The starting design is a helical minibinder of 76 residues, and its target is a hydrogenase maturation protease from Thermofilum. Every structure and outcome here is a computed prediction, with no experiment behind it.

Target sequence: MPRAVIIGLGNRLAGDDAFGVLAAEALRECGAPAETVELEVFEAVELLRGAEKAIVVDVVSTEWGNLGEVVALEVLFENIDAEIFRGLWAHRVTPVQLLATAWGVGAFRGKAWVVGVVSDQLEFLSSVSQRTASSFRKVCEVISGLLPELHVDCSCAEKEFSRKLAQPLL

Starting design: MLTPEKLEKVKKAAKKESKGDPELKKIFDELIKLGEKYLKTGEIDFEALYKLGKAMKNKDDKDQKAFYDLVKELFM

Computed backbone of the complex, before any changes:
Amino acid sequence: MPRAVIIGLGNRLAGDDAFGVLAAEALRECGAPAETVELEVFEAVELLRGAEKAIVVDVVSTEWGNLGEVVALEVLFENIDAEIFRGLWAHRVTPVQLLATAWGVGAFRGKAWVVGVVSDQLEFLSSVSQRTASSFRKVCEVISGLLPELHVDCSCAEKEFSRKLAQPLL
Amino acid sequence: MLTPEKLEKVKKAAKKESKGDPELKKIFDELIKLGEKYLKTGEIDFEALYKLGKAMKNKDDKDQKAFYDLVKELFM
């Protein structure tokens, strides 16, 4: 059975930037192979090692679409523009940078997608905005469509995601 | 965390794992330069690392594993 992994990427304390982390936690509690990455790009490289399919869940900039929009893009590793690595060491890793690093070091050779919610609300010590949070069900449905073999339980995951939103940041 | 001592161990492993393969040796020598830059500056040149990994694409599984193991020792 081909191995798939879902990686929730973000910063739990930075507004909408927590979305991917909370999404992955909710998915994991409902039986999906989901892991969280907050601090280290190489943490994700180990999670991706030997996987045949990968999805990185995150918020993405308004360059990708309209606020609250859910987008899904396949990463075509042979065609990655080297400019995506600009400033990586100084900034939080992006989903494409994470996947490209795992591919570049030889850990991952499978198919990968970014599933993102377009956001600009990344304030420190704020919670996930209602607009971004309301996109979770659609994110889960997109994941389920890309990885149908996982039989993702989006009803379970939506309930767990809502519960995590109600928890204090600390 | 990369130290000068760990870098020397990685250099020895790179030399051993690339023996007899000049193309692989060139790739591993460049990887070591990235490790030296990281030790000196604290910065990882991810673009260069990606390009080296792309050069490794057509190498056999043993060589790709050796490359990955060296990356792990330097940066992880």
């Amino acid at each position: 059975m081909p191995r798939a992994v879902i990686i929730g990427l973000g910063n739990r304390l930075a507004g909408d930037d927590a979305f991917g982390v909370l999404a992955a936690e909710a998915l994991r509690e409902c039986g999906a192979p989901a892991e969280t990455v907050e601090l280290e790009v190489f943490e994700a490289v180990e999670l991706l090692r030997g996987a045949e399919k990968a999805i990185v869940v995150d918020v993405v900039s308004t360059e990708w679409g309209n606020l609250g929009e859910v987008v899904a893009l396949e990463v075509l590793f042979e065609n990655i523009d080297a400019e995506i690595f600009r400033g990586l060491w100084a900034h939080r890793v992006t989903p494409v940078q994470l996947l490209a690093t795992a591919w570049g070091v030889g850990a991952f050779r499978g198919k990968a997608w970014v599933v993102g919610v377009v956001s600009d609300q990344l304030e420190f010590l704020s919670s996930v905005s209602q607009r971004t949070a309301s996109s979770f069900r659609k994110v889960c449905e997109v994941i389920s469509g890309l990885l149908p073999e996982l039989h993702v339980d989006c009803s379970c995951a939506e309930k767990e995601f809502s519960r995590k939103l109600a928890q204090p940041l600390l | 965390m990369l130290t000068p001592e760990k870098l020397e161990k990685v250099k020895k492993a790179a030399k051993k794992e690339s023996k007899g393969d000049p193309e692989l040796k060139k790739i591993f020598d460049e990887l070591i330069k990235l490790g030296e830059k990281y030790l000196k500056t604290g910065e990882i040149d991810f673009e260069a690392l990606y390009k080296l990994g792309k050069a490794m694409k057509n190498k056999d599984d043993k060589d790709q594993k050796a490359f990955y193991d060296l990356v792990k020792e330097l940066f992880m």

The binder lays its third and fourth helices against a largely nonpolar surface. From helix 3, Phe46 sits among the target's Val41, Phe42, Phe85, Leu88 and Thr101, while Tyr50 lies against the target's Ile80, Phe85 and Trp103. From helix 4, Phe67, Tyr68 and Val71 gather around the target's Val105. Salt bridges join binder Lys57 to target Glu78 and binder Lys72 to target Glu46. Each mutant is compared with the working design, the best so far, which at first is this one.

What does E47K/K57V/Q64R do to the starting design?

It ranks about level, and the swaps are not kept. On helix 3, the new Lys47 still touches the target's Ala82 and adds a salt bridge to its Glu83. In the following loop, Val57 gives up the lysine's salt bridge to target Glu78 and rests on Trp103 instead. Arg64, like the glutamine before it, only grazes the target's Arg109. Gains and losses may cancel, though the swaps cannot be judged separately.

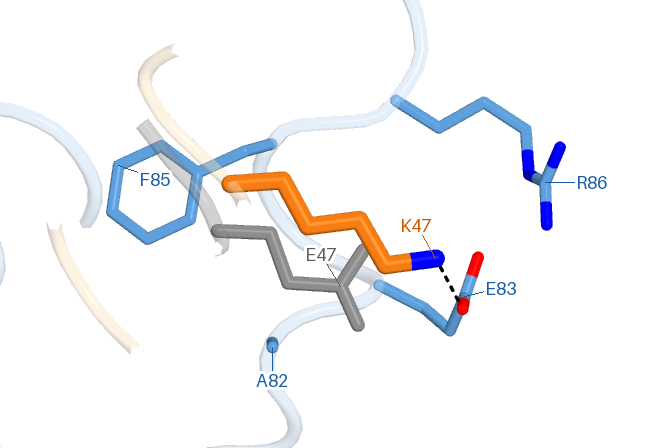
E47K beside the target's Ala82, Glu83, Phe85 and Arg86, with the old side chain gray, the new one orange and target residues blue. These views use one predicted model apiece and draw its polar contacts as dashes; the text counts only contacts that most of the models share.

How does E73D, on helix 4, fare?

The prediction is essentially unchanged, so Glu73 stays. Neither glutamate nor aspartate makes lasting contact with the target here, and the swap preserves the charge. Elsewhere, binder Phe46 picks up the target's Trp89, with no evident benefit.

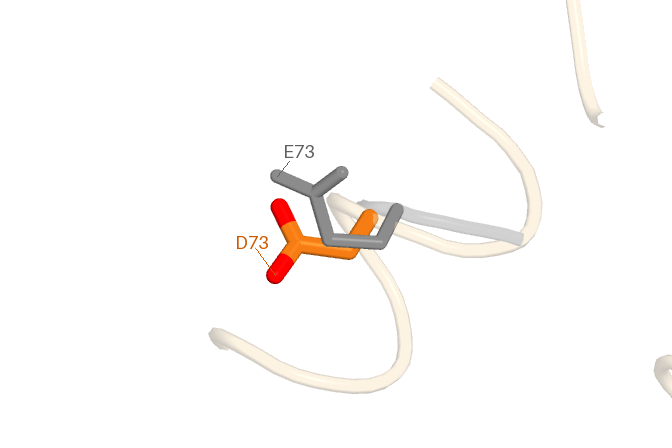
E73D, with no target residue near enough to be drawn.

What happens with Y68I?

This swap is predicted to impair binding severely and is dropped. The binder's Tyr68 spreads over the target's Val45, Arg49, Val105 and Ala107 and hydrogen-bonds to its Glu46. With isoleucine, the binder has no reliable placement, so there are no new contacts to read. A short, branched side chain probably cannot cover the surface that the flat ring spans.

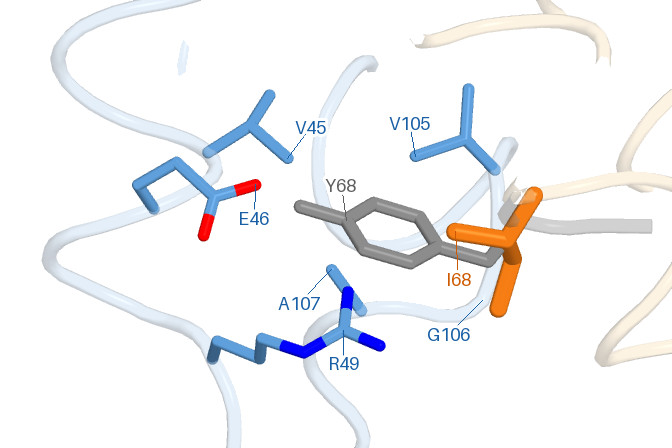
Y68I with the target's Val45, Glu46, Arg49, Val105, Gly106 and Ala107.

And F67W, one position earlier?

It comes out ahead in the prediction and joins the working design. The binder's Phe67 simply leans on target Val105. Tryptophan keeps that contact and adds hydrogen bonding to the backbone of Gly104 and Val105. Its ring NH can donate to a backbone carbonyl, which phenylalanine cannot do, and this is a likely source of the gain. Binder Tyr50 and Lys51 also come into contact with the target's Ala82.

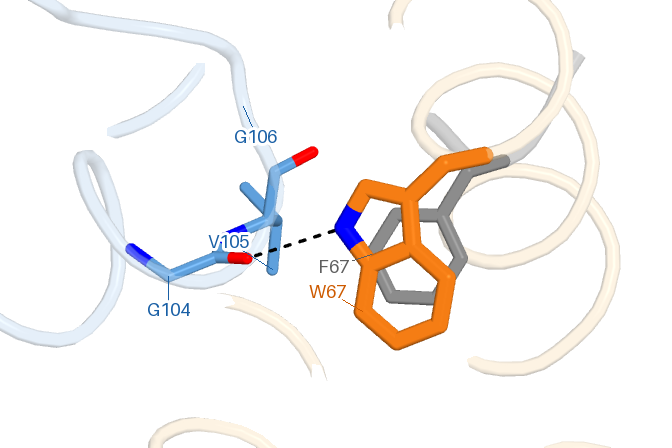
F67W next to the target's Gly104, Val105 and Gly106.

What follows from Y50F, which removes a hydroxyl on helix 3?

The mutant ranks higher, and Phe50 is carried forward. Tyrosine hydrogen-bonds to the backbone of target Phe77 while lying among Ala82, Phe85, Ala100 and Trp103. Phenylalanine loses the bond, keeps those neighbors and adds Ile80. In so nonpolar a pocket, the bond may not repay the cost of burying a hydroxyl.

The surroundings shift too. Binder Glu47 forms a salt bridge with target Arg86, and binder Lys54 bonds to the backbone of target Ile80. Less favorably, the binder's Phe46 and Leu49 leave the target's Thr101 and Val105 respectively, and binder Lys72 nears the similarly charged Arg49.

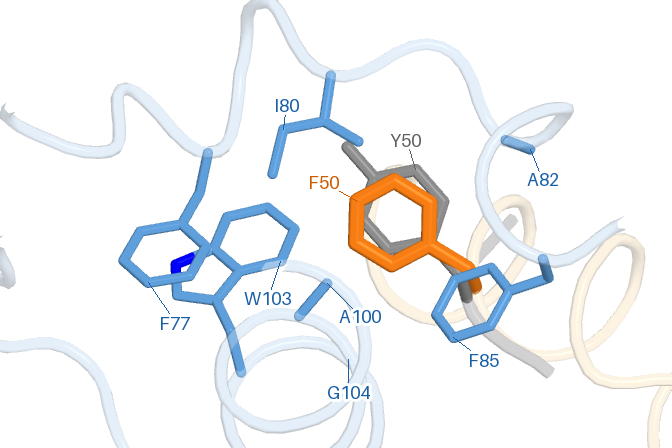
Y50F among the target's Phe77, Ile80, Ala82, Phe85, Ala100, Trp103 and Gly104.

Where does E47R/F50I/F75N land?

It falls far behind in the prediction, with no trustworthy binding position, and the working design stands. Arg47 puts a positive charge where glutamate paired with the target's Arg86. Ile50 takes the ring out of the pocket by target Phe85 and Trp103, and Asn75 replaces a phenylalanine that touched target Phe42 with a small polar group. Any of these could hurt, and the blame cannot be divided.

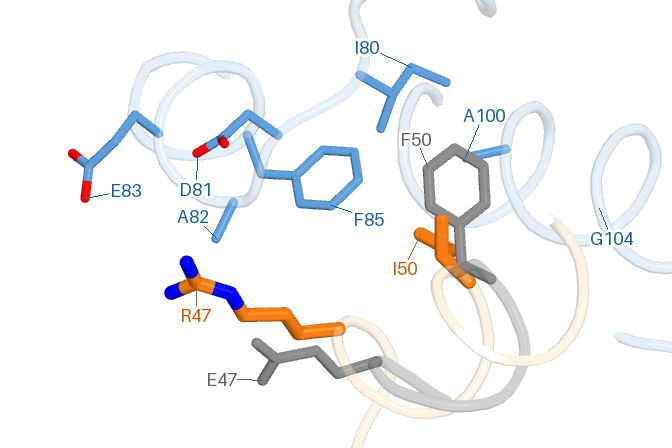
F50I and E47R with the target's Ile80, Asp81, Ala82, Glu83, Phe85, Ala100 and Gly104.

How does the same pocket respond to F50W?

The swap ranks much lower, so Phe50 remains. Tryptophan touches everything phenylalanine does, plus the target's Gly104, and binder Met76 gains contact with target Glu46. However, binder Glu47 loses its salt bridge to Arg86, and binder Lys54 loses both its packing and its backbone hydrogen bond with target Glu78. The larger ring seems to fit only by disturbing its neighbors along helix 3.

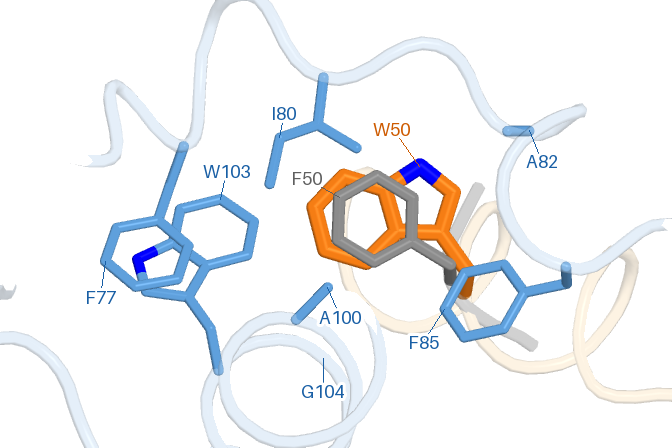
F50W among the target's Phe77, Ile80, Ala82, Phe85, Ala100, Trp103 and Gly104.

What about Q64D, opposite the target's Arg109?

Predicted binding holds about steady, and the working design keeps Gln64. Glutamine by now hydrogen-bonds to Arg109, and aspartate turns that into a salt bridge. Meanwhile, binder Glu47 loses its bridge to target Arg86, and binder Lys57 leaves target Trp103. The losses may offset the gain, or a charge pair may be worth little more here than the hydrogen bond it replaces.

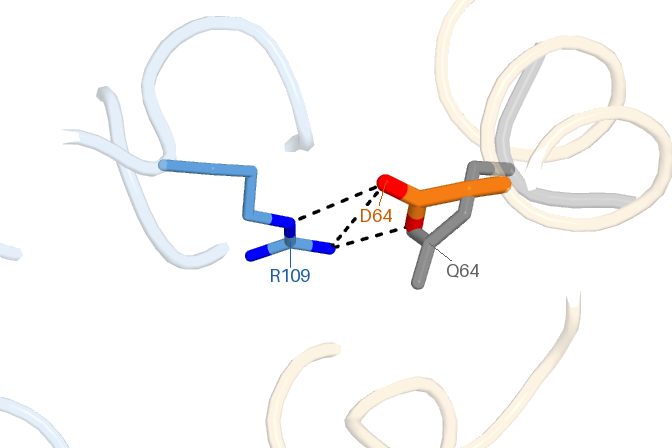
Q64D facing the target's Arg109.

What is the effect of F46M on helix 3?

It is predicted to improve binding and becomes part of the working design. The binder's Phe46 at this point touches the target's Val41, Phe42, Phe85, Leu88 and Trp89. Methionine lets go of Val41, keeps the others and reaches Thr101. Its unbranched, flexible chain can plausibly follow the shape of this hydrophobic pocket more closely than a rigid ring.

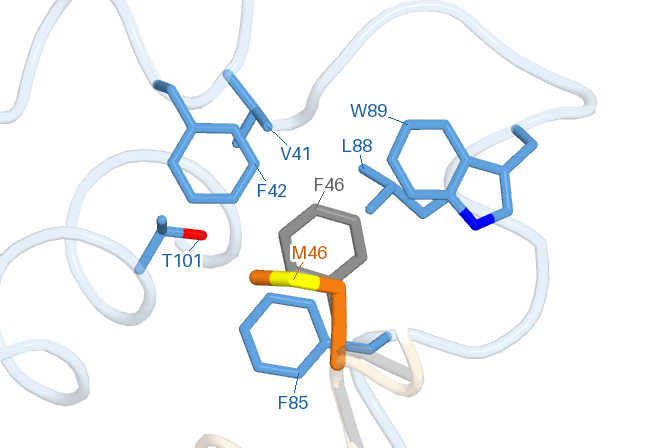
F46M surrounded by the target's Val41, Phe42, Phe85, Leu88, Trp89 and Thr101.

How does M46I compare?

It ranks far lower, and Met46 is retained. Isoleucine still meets the target's Phe42, Phe85, Leu88 and Trp89 but misses Thr101, and the salt bridge from binder Glu47 to target Arg86 disappears. These changes look modest for so large a drop. Isoleucine is shorter and branches next to the backbone, so shape may matter here as much as hydrophobicity.

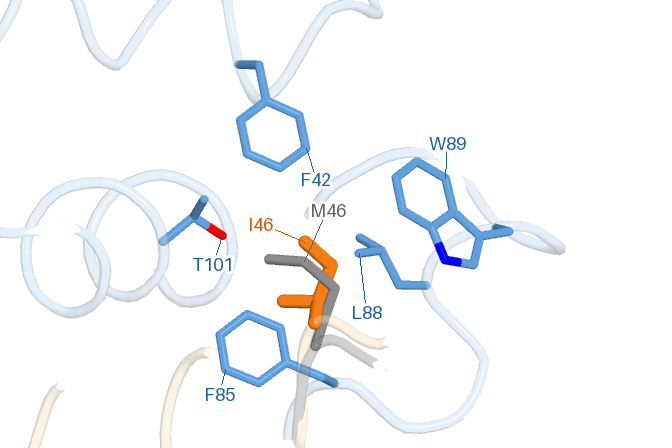
M46I with the target's Phe42, Phe85, Leu88, Trp89 and Thr101.

And M46E at the same spot?

Predicted binding is sharply impaired, and the swap is discarded. No dependable arrangement of the complex emerges. Glutamate has roughly methionine's length, but it would bring a negative charge among the target's Phe42, Phe85, Leu88 and Trp89. Stripping water from a carboxylate without offering it a positive partner is costly, which likely explains the result.

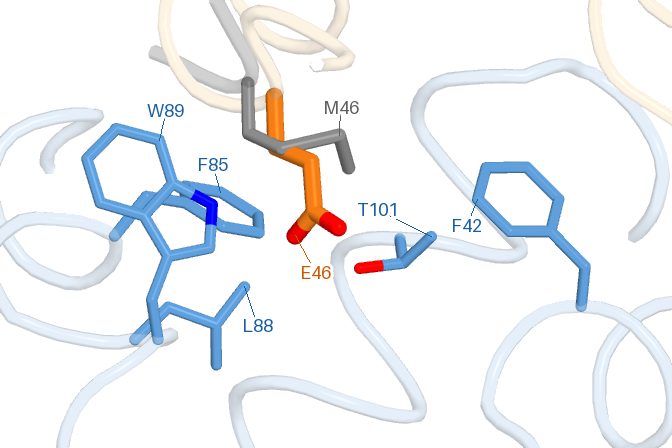
M46E with the target's Phe42, Phe85, Leu88, Trp89 and Thr101.

What comes of K57Y/Q64D/Y68F?

This mutant comes out ahead in the prediction, and all three swaps enter the working design. In the binder's loop, Tyr57 lies against the target's Glu78 and Trp103 as lysine did, with a hydrogen bond to Glu78 replacing the salt bridge. Asp64 again pairs with target Arg109. Phe68 gives up the hydrogen bond to target Glu46, keeps Arg49, Val105 and Ala107, and regains Val45.

Q64D alone made little difference in an earlier design, which hints that the aromatic swaps contribute, but neither is tested by itself. Set beside Y68I, the result suggests that position 68 needs its ring more than its hydroxyl.

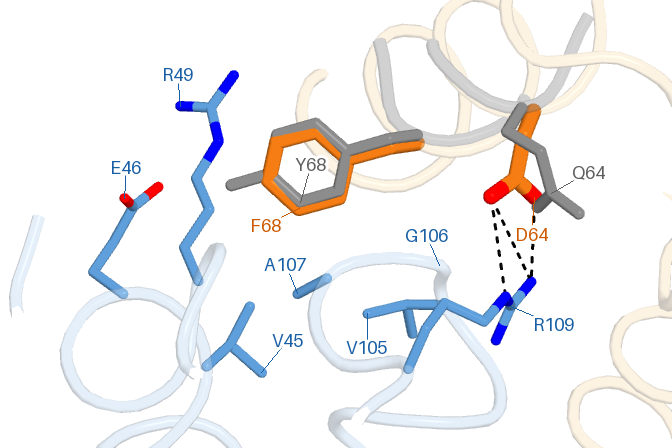
Y68F and Q64D with the target's Val45, Glu46, Arg49, Val105, Gly106, Ala107 and Arg109.

How does the design take E43I/E47K/Y57L?

It ranks far lower, and none of the swaps is adopted. The binder's loop residue Glu43 rests on target Trp89, whereas Ile43 finds no stable contact. Lys47 bridges to target Glu83 but now sits near the positive Arg86, the glutamate's former partner. Leu57 still touches target Glu78 and Trp103 but cannot hydrogen-bond, and binder Phe50 loses contact with Gly104. E47K also appeared in a mutant that ranked level, so the charge reversal cannot be singled out.

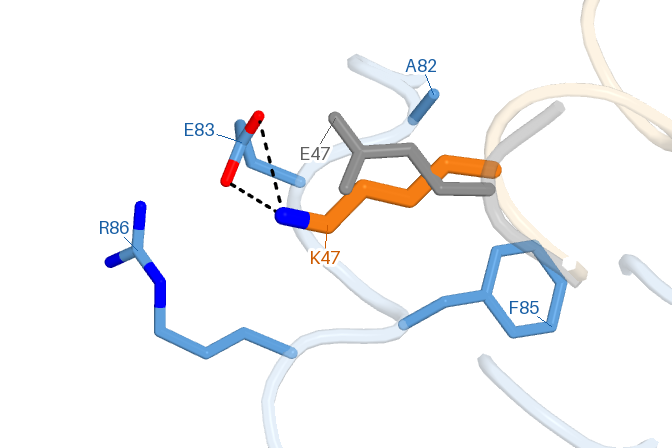
E47K beside the target's Ala82, Glu83, Phe85 and Arg86.

What does M46F, restoring the original residue, do in this setting?

It comes out behind in the prediction, so methionine stays. The ring recovers the target's Val41 but loses Trp89 and Thr101. Binder Phe75 gains contact with target Phe42, while the backbone hydrogen bond from binder Ile44 to Trp89 is lost. The result agrees with the earlier comparison: phenylalanine appears tolerable here but a poorer fit.

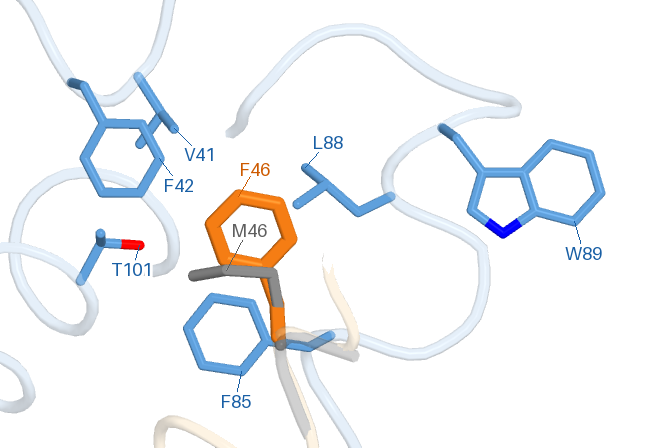
M46F among the target's Val41, Phe42, Phe85, Leu88, Trp89 and Thr101.

What happens with M46W?

The swap is predicted to impair binding greatly and is not kept. Tryptophan touches the target's Phe42, Phe85, Leu88 and Thr101, but loses Trp89, and binder Ile44 again loses its backbone bond to that residue. The bulky ring probably crowds the pocket. Since this mutant reaches Thr101 and Ile46 keeps Trp89, neither contact alone accounts for methionine's advantage.

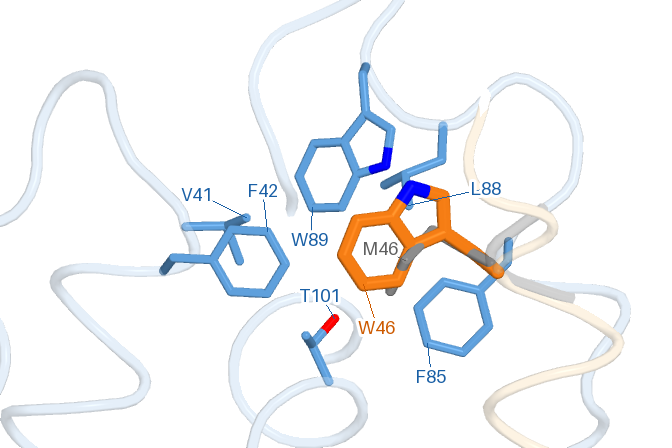
M46W among the target's Val41, Phe42, Phe85, Leu88, Trp89 and Thr101.

The best design overall carries F46M/Y50F/K57Y/Q64D/F67W/Y68F. It ranks far higher than the starting design, and its interface is predicted with confidence.

Final design: MLTPEKLEKVKKAAKKESKGDPELKKIFDELIKLGEKYLKTGEIDMEALFKLGKAMYNKDDKDDKAWFDLVKELFM

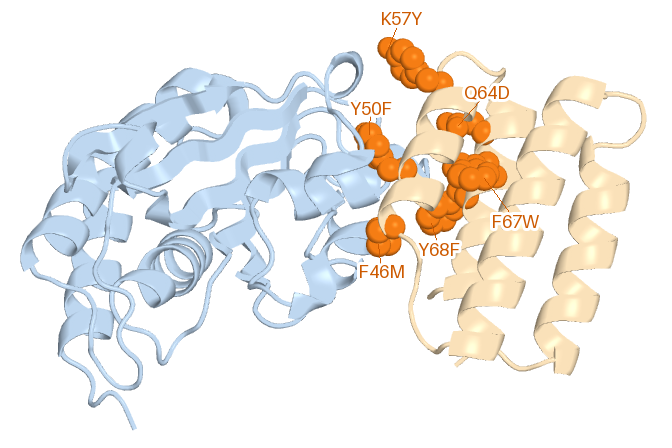
The whole final complex, with the target pale blue, the binder pale orange and the side chains that differ from the start as orange spheres.

So what does this target want from a binder?

The predictions favor well-fitted nonpolar side chains at binder positions 46, 50, 67 and 68. Position 46 does best with flexible methionine among the target's Phe42, Phe85, Leu88, Trp89 and Thr101. Position 50 prefers phenylalanine to tyrosine in the pocket by target Phe85 and Trp103. Position 67 favors tryptophan, which covers target Val105 and bonds to the nearby backbone, and position 68 appears to need an aromatic ring over target Val45, Arg49 and Ala107.

Around this core, the favored design pairs binder Glu47 with Arg86, Lys54 and Tyr57 with Glu78, Asp64 with Arg109, and Lys72 with Glu46, although no added salt bridge is shown to help on its own. The predictions argue against branching, charge or tryptophan's bulk at position 46, tryptophan at position 50, and isoleucine in place of the ring at position 68.